# Fitting a nanobody to PRTRC genetic system protein C

A glutamate stands out on a helix of PRTRC genetic system protein C from Victivallis, a negative charge beside a hydrophobic patch of isoleucine, valine and methionine. This is the site our binder, a nanobody, is modelled against. Every structure and every effect on binding here is computed by a predictive model, and none is measured.

Target sequence: MATRSSSRIFSYNGKVLEDPVPNEPVKKAMEILSVMHPELNNAVLKGPTVGRDGVKHYKIEKRVGNFN

Starting nanobody: QVQLVESGGGSVQAGGSLRLSCAASGTTSSITAVGWFRQAPGKEREGVAALLIRYDYTYYADSVKGRFTVSLDNAKNTVYLQMNSLKPEDTALYYCAANVPVPLYGGGSIRVFYWGQGTQVTVSA

Backbone model:
Amino acid sequence: MATRSSSRIFSYNGKVLEDPVPNEPVKKAMEILSVMHPELNNAVLKGPTVGRDGVKHYKIEKRVGNFN
Amino acid sequence: QVQLVESGGGSVQAGGSLRLSCAASGTTSSITAVGWFRQAPGKEREGVAALLIRYDYTYYADSVKGRFTVSLDNAKNTVYLQMNSLKPEDTALYYCAANVPVPLYGGGSIRVFYWGQGTQVTVSA
Repeated sequence: MATRSSSRIFSYNGKVLEDPVPNEPVKKAMEILSVMHPELNNAVLKGPTVGRDGVKHYKIEKRVGNFN
Repeated sequence: QVQLVESGGGSVQAGGSLRLSCAASGTTSSITAVGWFRQAPGKEREGVAALLIRYDYTYYADSVKGRFTVSLDNAKNTVYLQMNSLKPEDTALYYCAANVPVPLYGGGSIRVFYWGQGTQVTVSA
């Protein structure tokens, strides 16, 4: 069975975060990143946008509390 | 709510070992993950290790892989960080943090962290 490699990256505030589990669903990667980076505790995942190199780019953004 | 108390820090020579403890109290059944963090003077706090309890999965920063191990004692509500082959660059204030999902009005949830006070680890040559 061929080993799957990640073709995705995550960014937050312009910083690239290392994909902790490139062979797992994006949801699990986001859970690990949220634990390792507590500033992401109220963030949402946007994307992906596919770059010229075919790599999926996910952008992590803080949830906007817009109640008005 | 959740309270955390770290212990086990101290001074050790390079190559030595320490075991840190993170004792949890309060609504501990709501904890879904525990993270270990460290901050050296003049540096940003960095994540060291995580335990995802639901998945029984541990993740380690590259700088500590193979030297540090996270474990859980459910009976004592305590998470441990076993630190082996310590180096001077491991010198830092070490924190544990518990991650708890909290429901939002209208559905969904956010993740809340409860932090310990930290325990100092000093590794000398």

Numbering runs sequentially along each chain, with no antibody scheme. Replacements are always in the binder, and each design is built on and compared with the reference, the best design so far.

Design 1. Problem: What does I110M do in CDR3? Solution: Predicted binding is essentially unchanged, so the starting nanobody remains the reference. Isoleucine rests against target N42, and methionine does the same. That contact seems to accept either a branched or a flexible hydrophobic side chain.

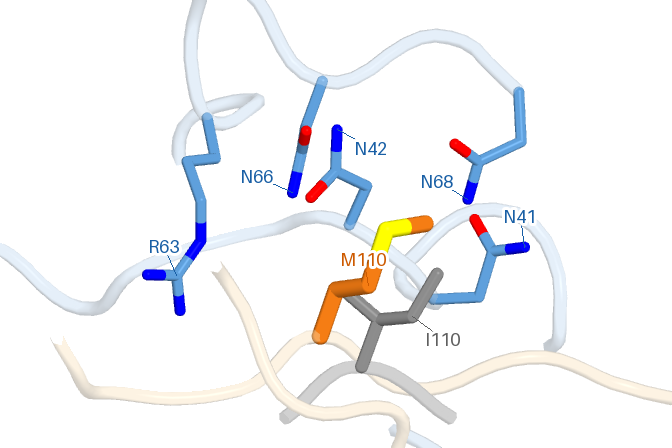
I110M, with the old side chain in gray, the new one in orange, and target N41, N42, R63, N66 and N68 in blue. Dashes in these pictures mark polar contacts in a single prediction; the discussion ignores those that don't recur across predictions.

Design 2. Problem: How does Y59N in CDR2 fare? Solution: It underperforms in silico. The tyrosine lies against target P20, I32 and M36, all nonpolar. The variant cannot be placed reliably, but a small, polar asparagine would probably cover that patch poorly.

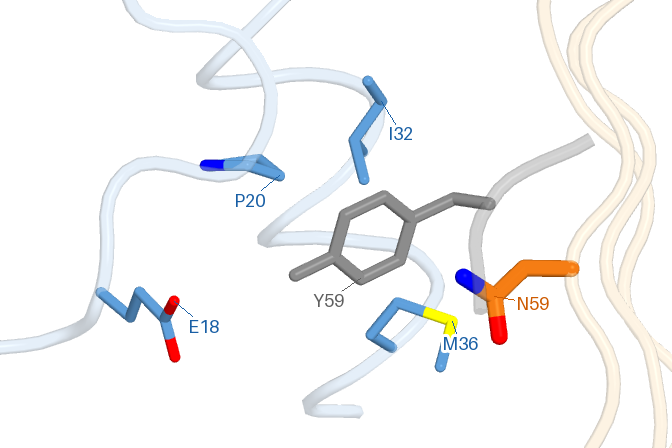
Y59N beside target E18, P20, I32 and M36.

Design 3. Problem: What comes of Y59F+F113P, spanning CDR2 and CDR3? Solution: Predicted binding is weaker, and the pose is uncertain. Phenylalanine retains the ring that meets target P20, I32 and M36 but lacks the hydroxyl. Proline removes a ring from target V35 and P38 and constrains the binder's backbone. Either replacement could be responsible.

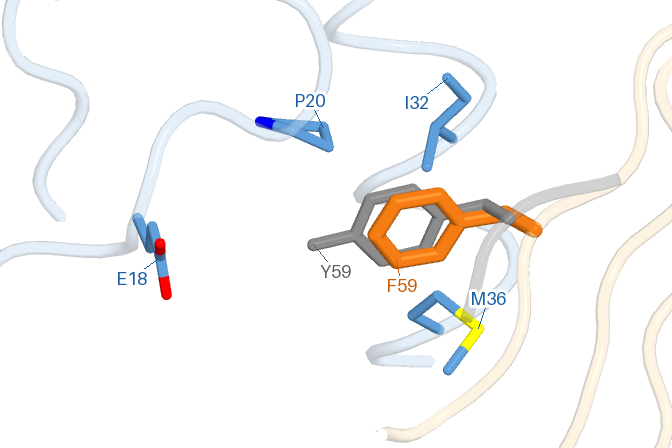
Y59F with target E18, P20, I32 and M36.

Design 4. Problem: What is the effect of A33V in CDR1? Solution: The design underperforms in silico. Alanine only grazes target V35, and the valine variant has no dependable pose. There may be too little room for a branched side chain, though the contacts do not establish this.

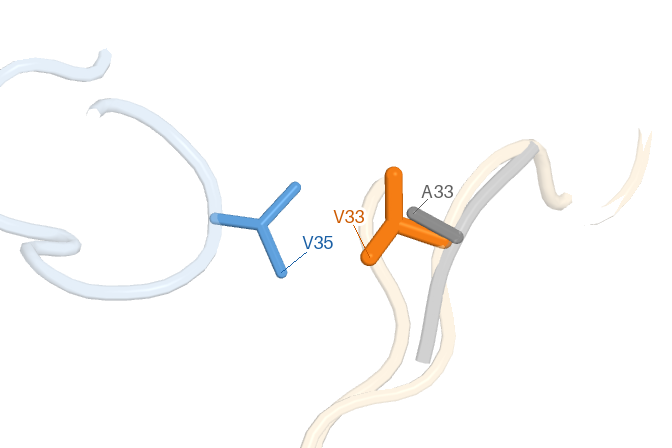
A33V laid onto the reference pose, near target V35.

Design 5. Problem: How does Y57R+S109Y compare? Solution: Its predicted binding is weaker. In CDR2, Y57 sits against target V21, K28 and I32, while S109 in CDR3 just brushes target R63. Arginine might repel K28, or the new tyrosine might crowd its surroundings, but the pose is unreliable and the two effects cannot be separated.

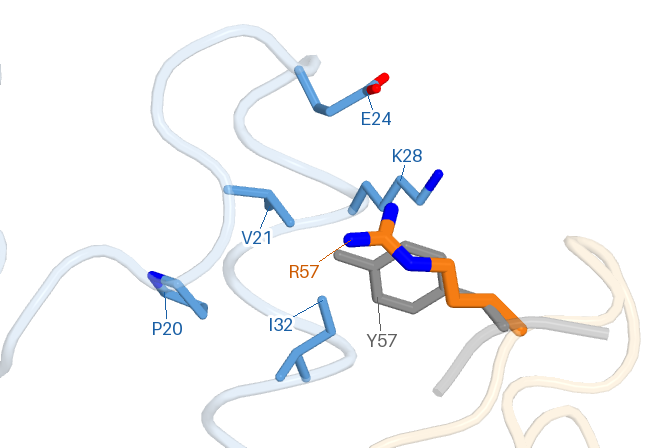
Y57R among target P20, V21, E24, K28 and I32.

Design 6. Problem: What happens with G106S in CDR3? Solution: It performs about as well as the reference in silico and is not kept. The glycine has no consistent target contact, and the serine variant cannot be placed with confidence. A small side chain appears tolerable here.

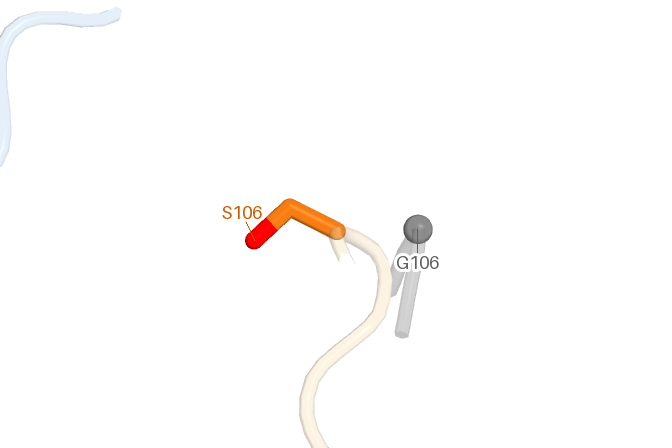
G106S laid onto the reference pose, with no target residue close enough to draw.

Design 7. Problem: What does R54S do in CDR2? Solution: Predicted binding holds steady. Arginine forms a salt bridge with target E31, whereas serine makes no lasting contact. The bridge may be worth little, as often happens when water competes for both charges.

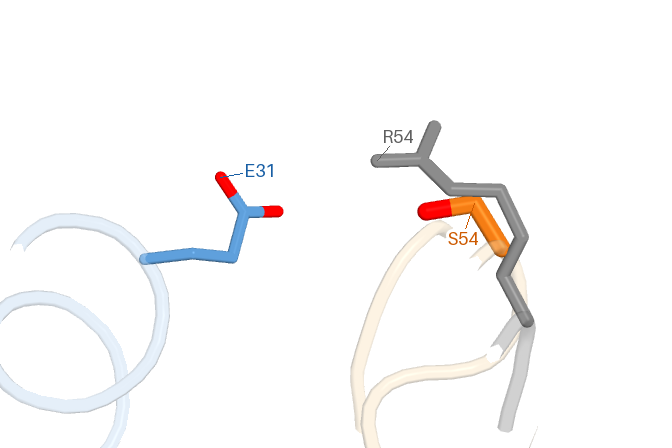
R54S near target E31.

Design 8. Problem: How does Y59D+I110S turn out? Solution: Weaker binding is predicted, with no trustworthy pose. Aspartate puts a charge where tyrosine covers target P20, I32 and M36, and serine shortens the side chain that meets target N42. The result echoes Y59N, although I110S may contribute.

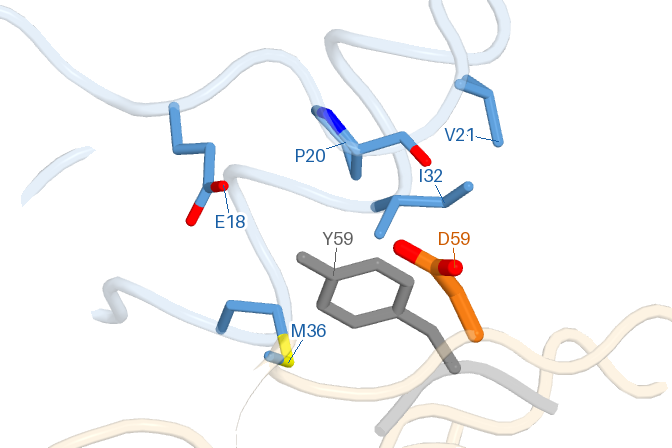
Y59D with target E18, P20, V21, I32 and M36.

Design 9. Problem: What follows from the charge reversal R54E? Solution: The design is level with the reference in silico. Glutamate cannot replace arginine's salt bridge to target E31 and might repel it. Its placement is uncertain, but the lack of a penalty again suggests that charge matters little at this position.

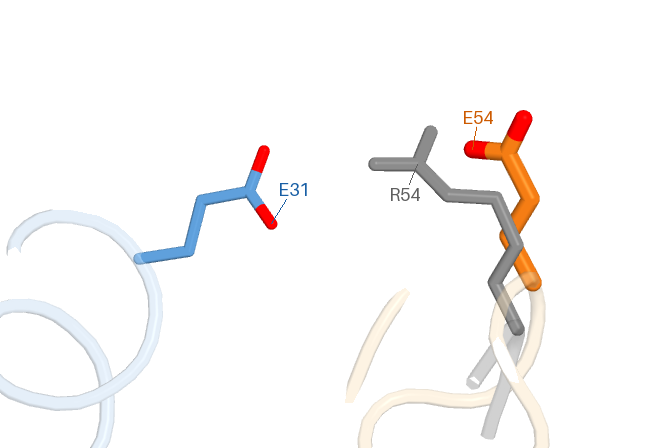
R54E near target E31.

Design 10. Problem: And what about R54Q? Solution: Predicted binding stays about the same. Neutral glutamine gives up the bridge to target E31 and finds no stable partner. With serine, glutamate and glutamine all tolerated, the bridge looks dispensable, though R54 stays and the starting nanobody is still the reference.

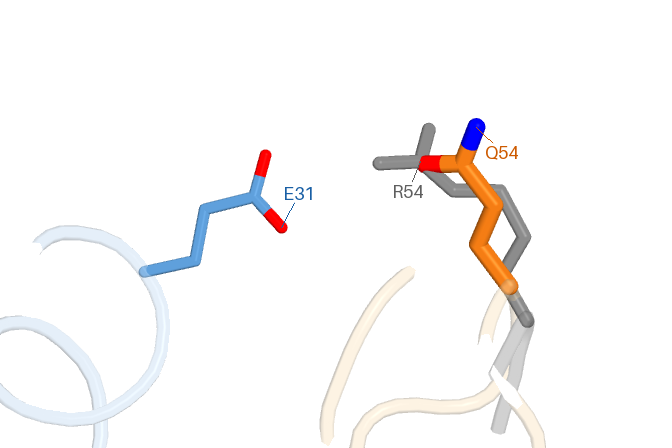
R54Q near target E31.

Design 11. Problem: What does Y55W+Y57T do to CDR2? Solution: It outperforms in silico and becomes the reference. Y55 hardly reaches target E31, whereas the larger W55 hydrogen-bonds to it and lies against target P25, K27 and K28. T57 gives up tyrosine's contacts with target V21 and I32, but stays against K28 and adds a hydrogen bond to it. A broad ring along the lysines' hydrocarbon stems, with a small polar neighbor, plausibly suits this helix, but neither replacement can be credited alone.

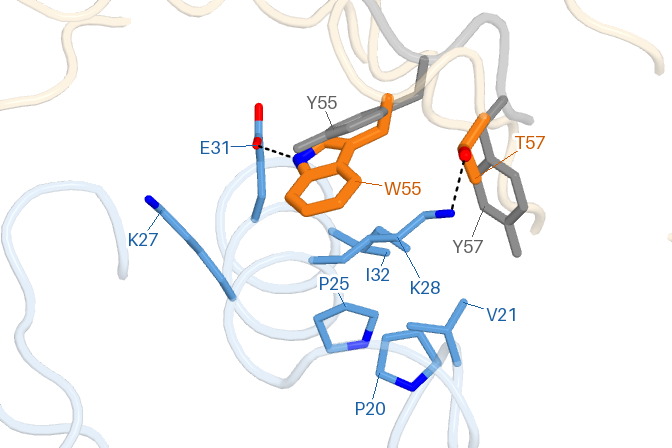
Y55W+Y57T with target P20, V21, P25, K27, K28, E31 and I32.

Design 12. Problem: How does F113L in CDR3 fare? Solution: Predicted binding is stronger, and the replacement joins the reference. Leucine keeps phenylalanine's contacts with target P38 and N41 but lets go of V35. Meanwhile binder R111 gains hydrogen bonds to target S34 and N41, plus a backbone hydrogen bond to N42. The smaller side chain may let the loop settle against these polar residues.

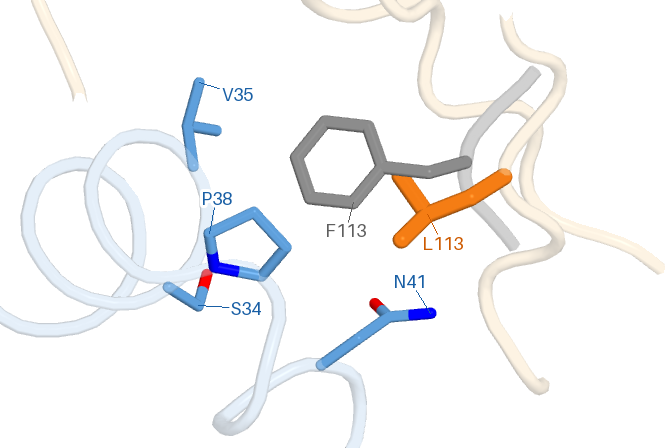
F113L beside target S34, V35, P38 and N41.

Design 13. Problem: What is the effect of R111L+L113E in CDR3? Solution: The design underperforms by a wide margin in silico, with no reliable pose. Leucine cannot reproduce arginine's side-chain hydrogen bonds to target S34 and N41, and glutamate brings a charge to the position facing target P38 and N41. Either could be costly.

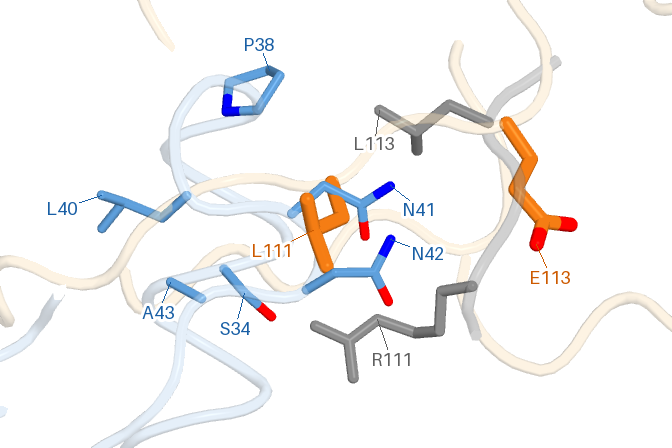
R111L+L113E laid onto the reference pose, with target S34, P38, L40, N41, N42 and A43.

Design 14. Problem: What comes of T57D+I110W? Solution: Predicted binding is far weaker. Aspartate trades threonine's hydrogen bond to target K28 for a salt bridge, while tryptophan loses isoleucine's contact with target N42 and only skims A43. The nanobody shifts, gaining contacts with target E31, V35 and M36, but binder A50 leaves M36 and binder R111 loses its backbone hydrogen bond to target N41. Tryptophan's bulk may displace CDR3, though the aspartate cannot be ruled out as the cause.

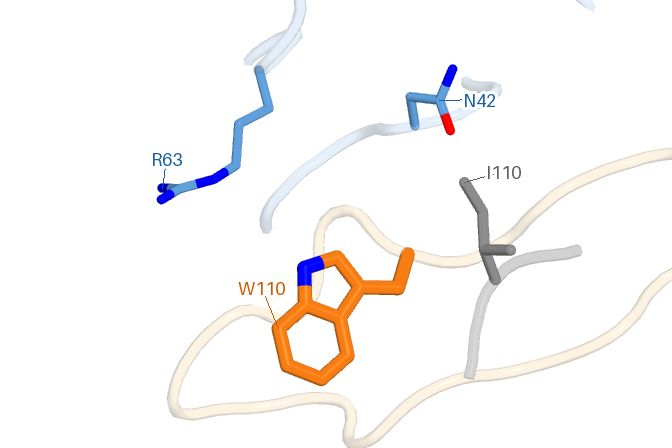
I110W with target N42 and R63.

Design 15. Problem: How does Y59L compare? Solution: Much weaker binding is predicted, and the pose is unresolved. Leucine is nonpolar, like target P20, I32 and M36, but shorter than tyrosine and without its flat ring or hydroxyl. Taken with Y59N, this suggests that the patch needs tyrosine's shape and reach, beyond simple hydrophobicity.

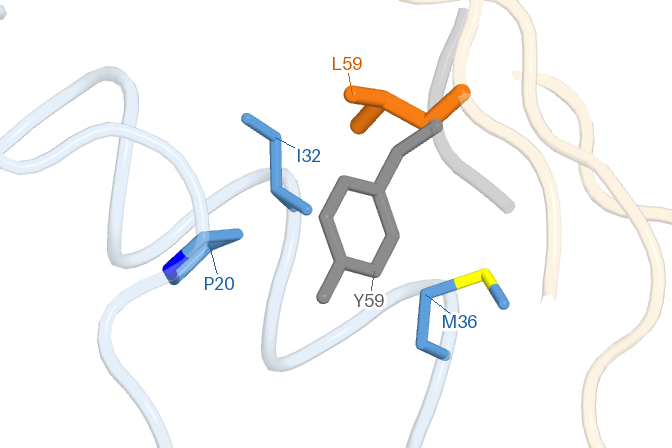
Y59L beside target P20, I32 and M36.

Design 16. Problem: What happens with S109T in CDR3? Solution: It underperforms heavily in silico. Serine makes only glancing contact with target R63, and the threonine variant has no dependable placement. The contacts do not explain so large a loss from one added methyl group.

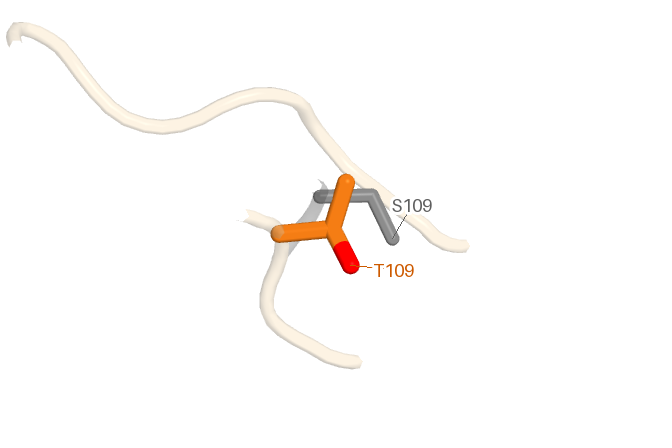
S109T laid onto the reference pose, with no target residue near enough to show.

Design 17. Problem: What does W55G do in CDR2? Solution: Predicted binding is weaker. Tryptophan rests on target K28 and hydrogen-bonds to E31, while glycine scarcely meets K28. The pose moves, bringing new contacts with target E24, K28 and V35, but separating binder F37 from target P38 and binder A50 from V35. Binder R111 also loses its backbone hydrogen bond to target N41. Having no side chain here may loosen the loop.

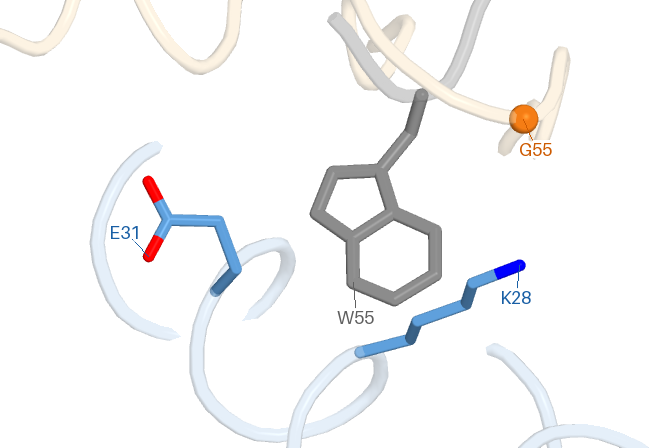
W55G with target K28 and E31.

Design 18. Problem: How does W55E turn out? Solution: It roughly matches the reference in silico, so W55 stays. Glutamate loses the packing against target K28 and the hydrogen bond to E31, and sits near E31's like charge. These contacts do not explain the tolerance, but the position evidently does not require a ring.

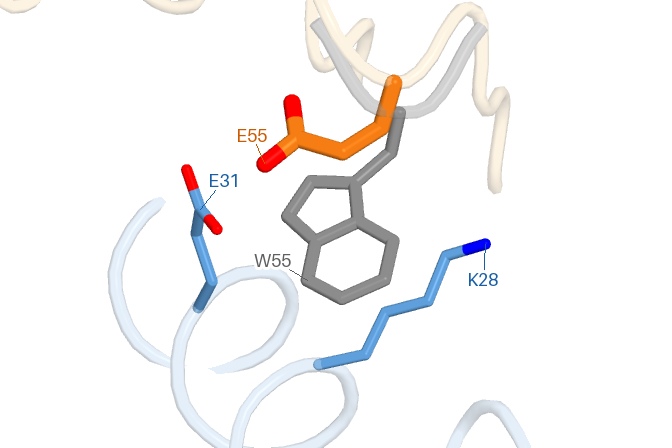
W55E with target K28 and E31.

Design 19. Problem: What is the effect of N99R in CDR3? Solution: It outperforms in silico and becomes the reference. Asparagine only brushes target V35 and N41, whereas arginine forms a salt bridge with target E31 and hydrogen-bonds to N41 and to both the side chain and backbone of S34. Binder R111 also gains a bridge to E31 and now rests against N41, bonding to its backbone in place of its side chain. Binder W55 loses its hydrogen bond to E31. Arginine's length and multiple donors probably let it tie this polar cluster together.

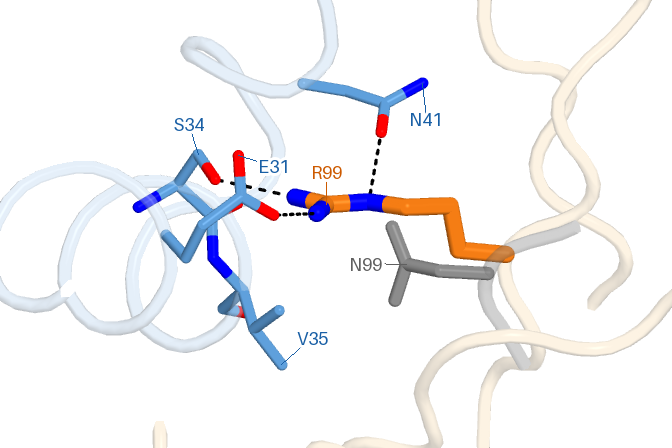
N99R among target E31, S34, V35 and N41.

The best design overall carries Y55W+Y57T+N99R+F113L. Its predicted binding is far stronger than the starting nanobody's, and its interface is modelled with moderate confidence.

Final sequence: QVQLVESGGGSVQAGGSLRLSCAASGTTSSITAVGWFRQAPGKEREGVAALLIRWDTTYYADSVKGRFTVSLDNAKNTVYLQMNSLKPEDTALYYCAARVPVPLYGGGSIRVLYWGQGTQVTVSA

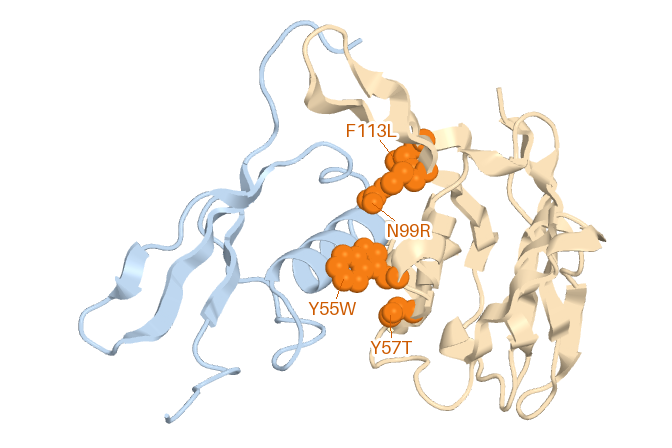
The whole final complex, with the target in pale blue, the binder in pale orange, and side chains that differ from the start as orange spheres.

What does this target want from a binder? The predictions favor tyrosine at binder position 59, over target P20, I32 and M36. Binder F37, A50, L52 and W115 add nonpolar packing, though none is varied here. In CDR3, they favor leucine at 113 against target P38, isoleucine or methionine at 110 against target N42, and arginines at 99 and 111 to engage target E31, S34 and N41. In CDR2, they favor W55 paired with T57 around target K28, although position 55 also accepts glutamate and position 54 is permissive.

The predictions argue against smaller side chains at binder position 59, glycine at 55, and branching next to the backbone at 33 or 109. They also disfavor the pairs Y59F+F113P, Y57R+S109Y, R111L+L113E and T57D+I110W. A lone salt bridge appears to offer little here, while a charged side chain that also hydrogen-bonds to its neighbors on the target is favored.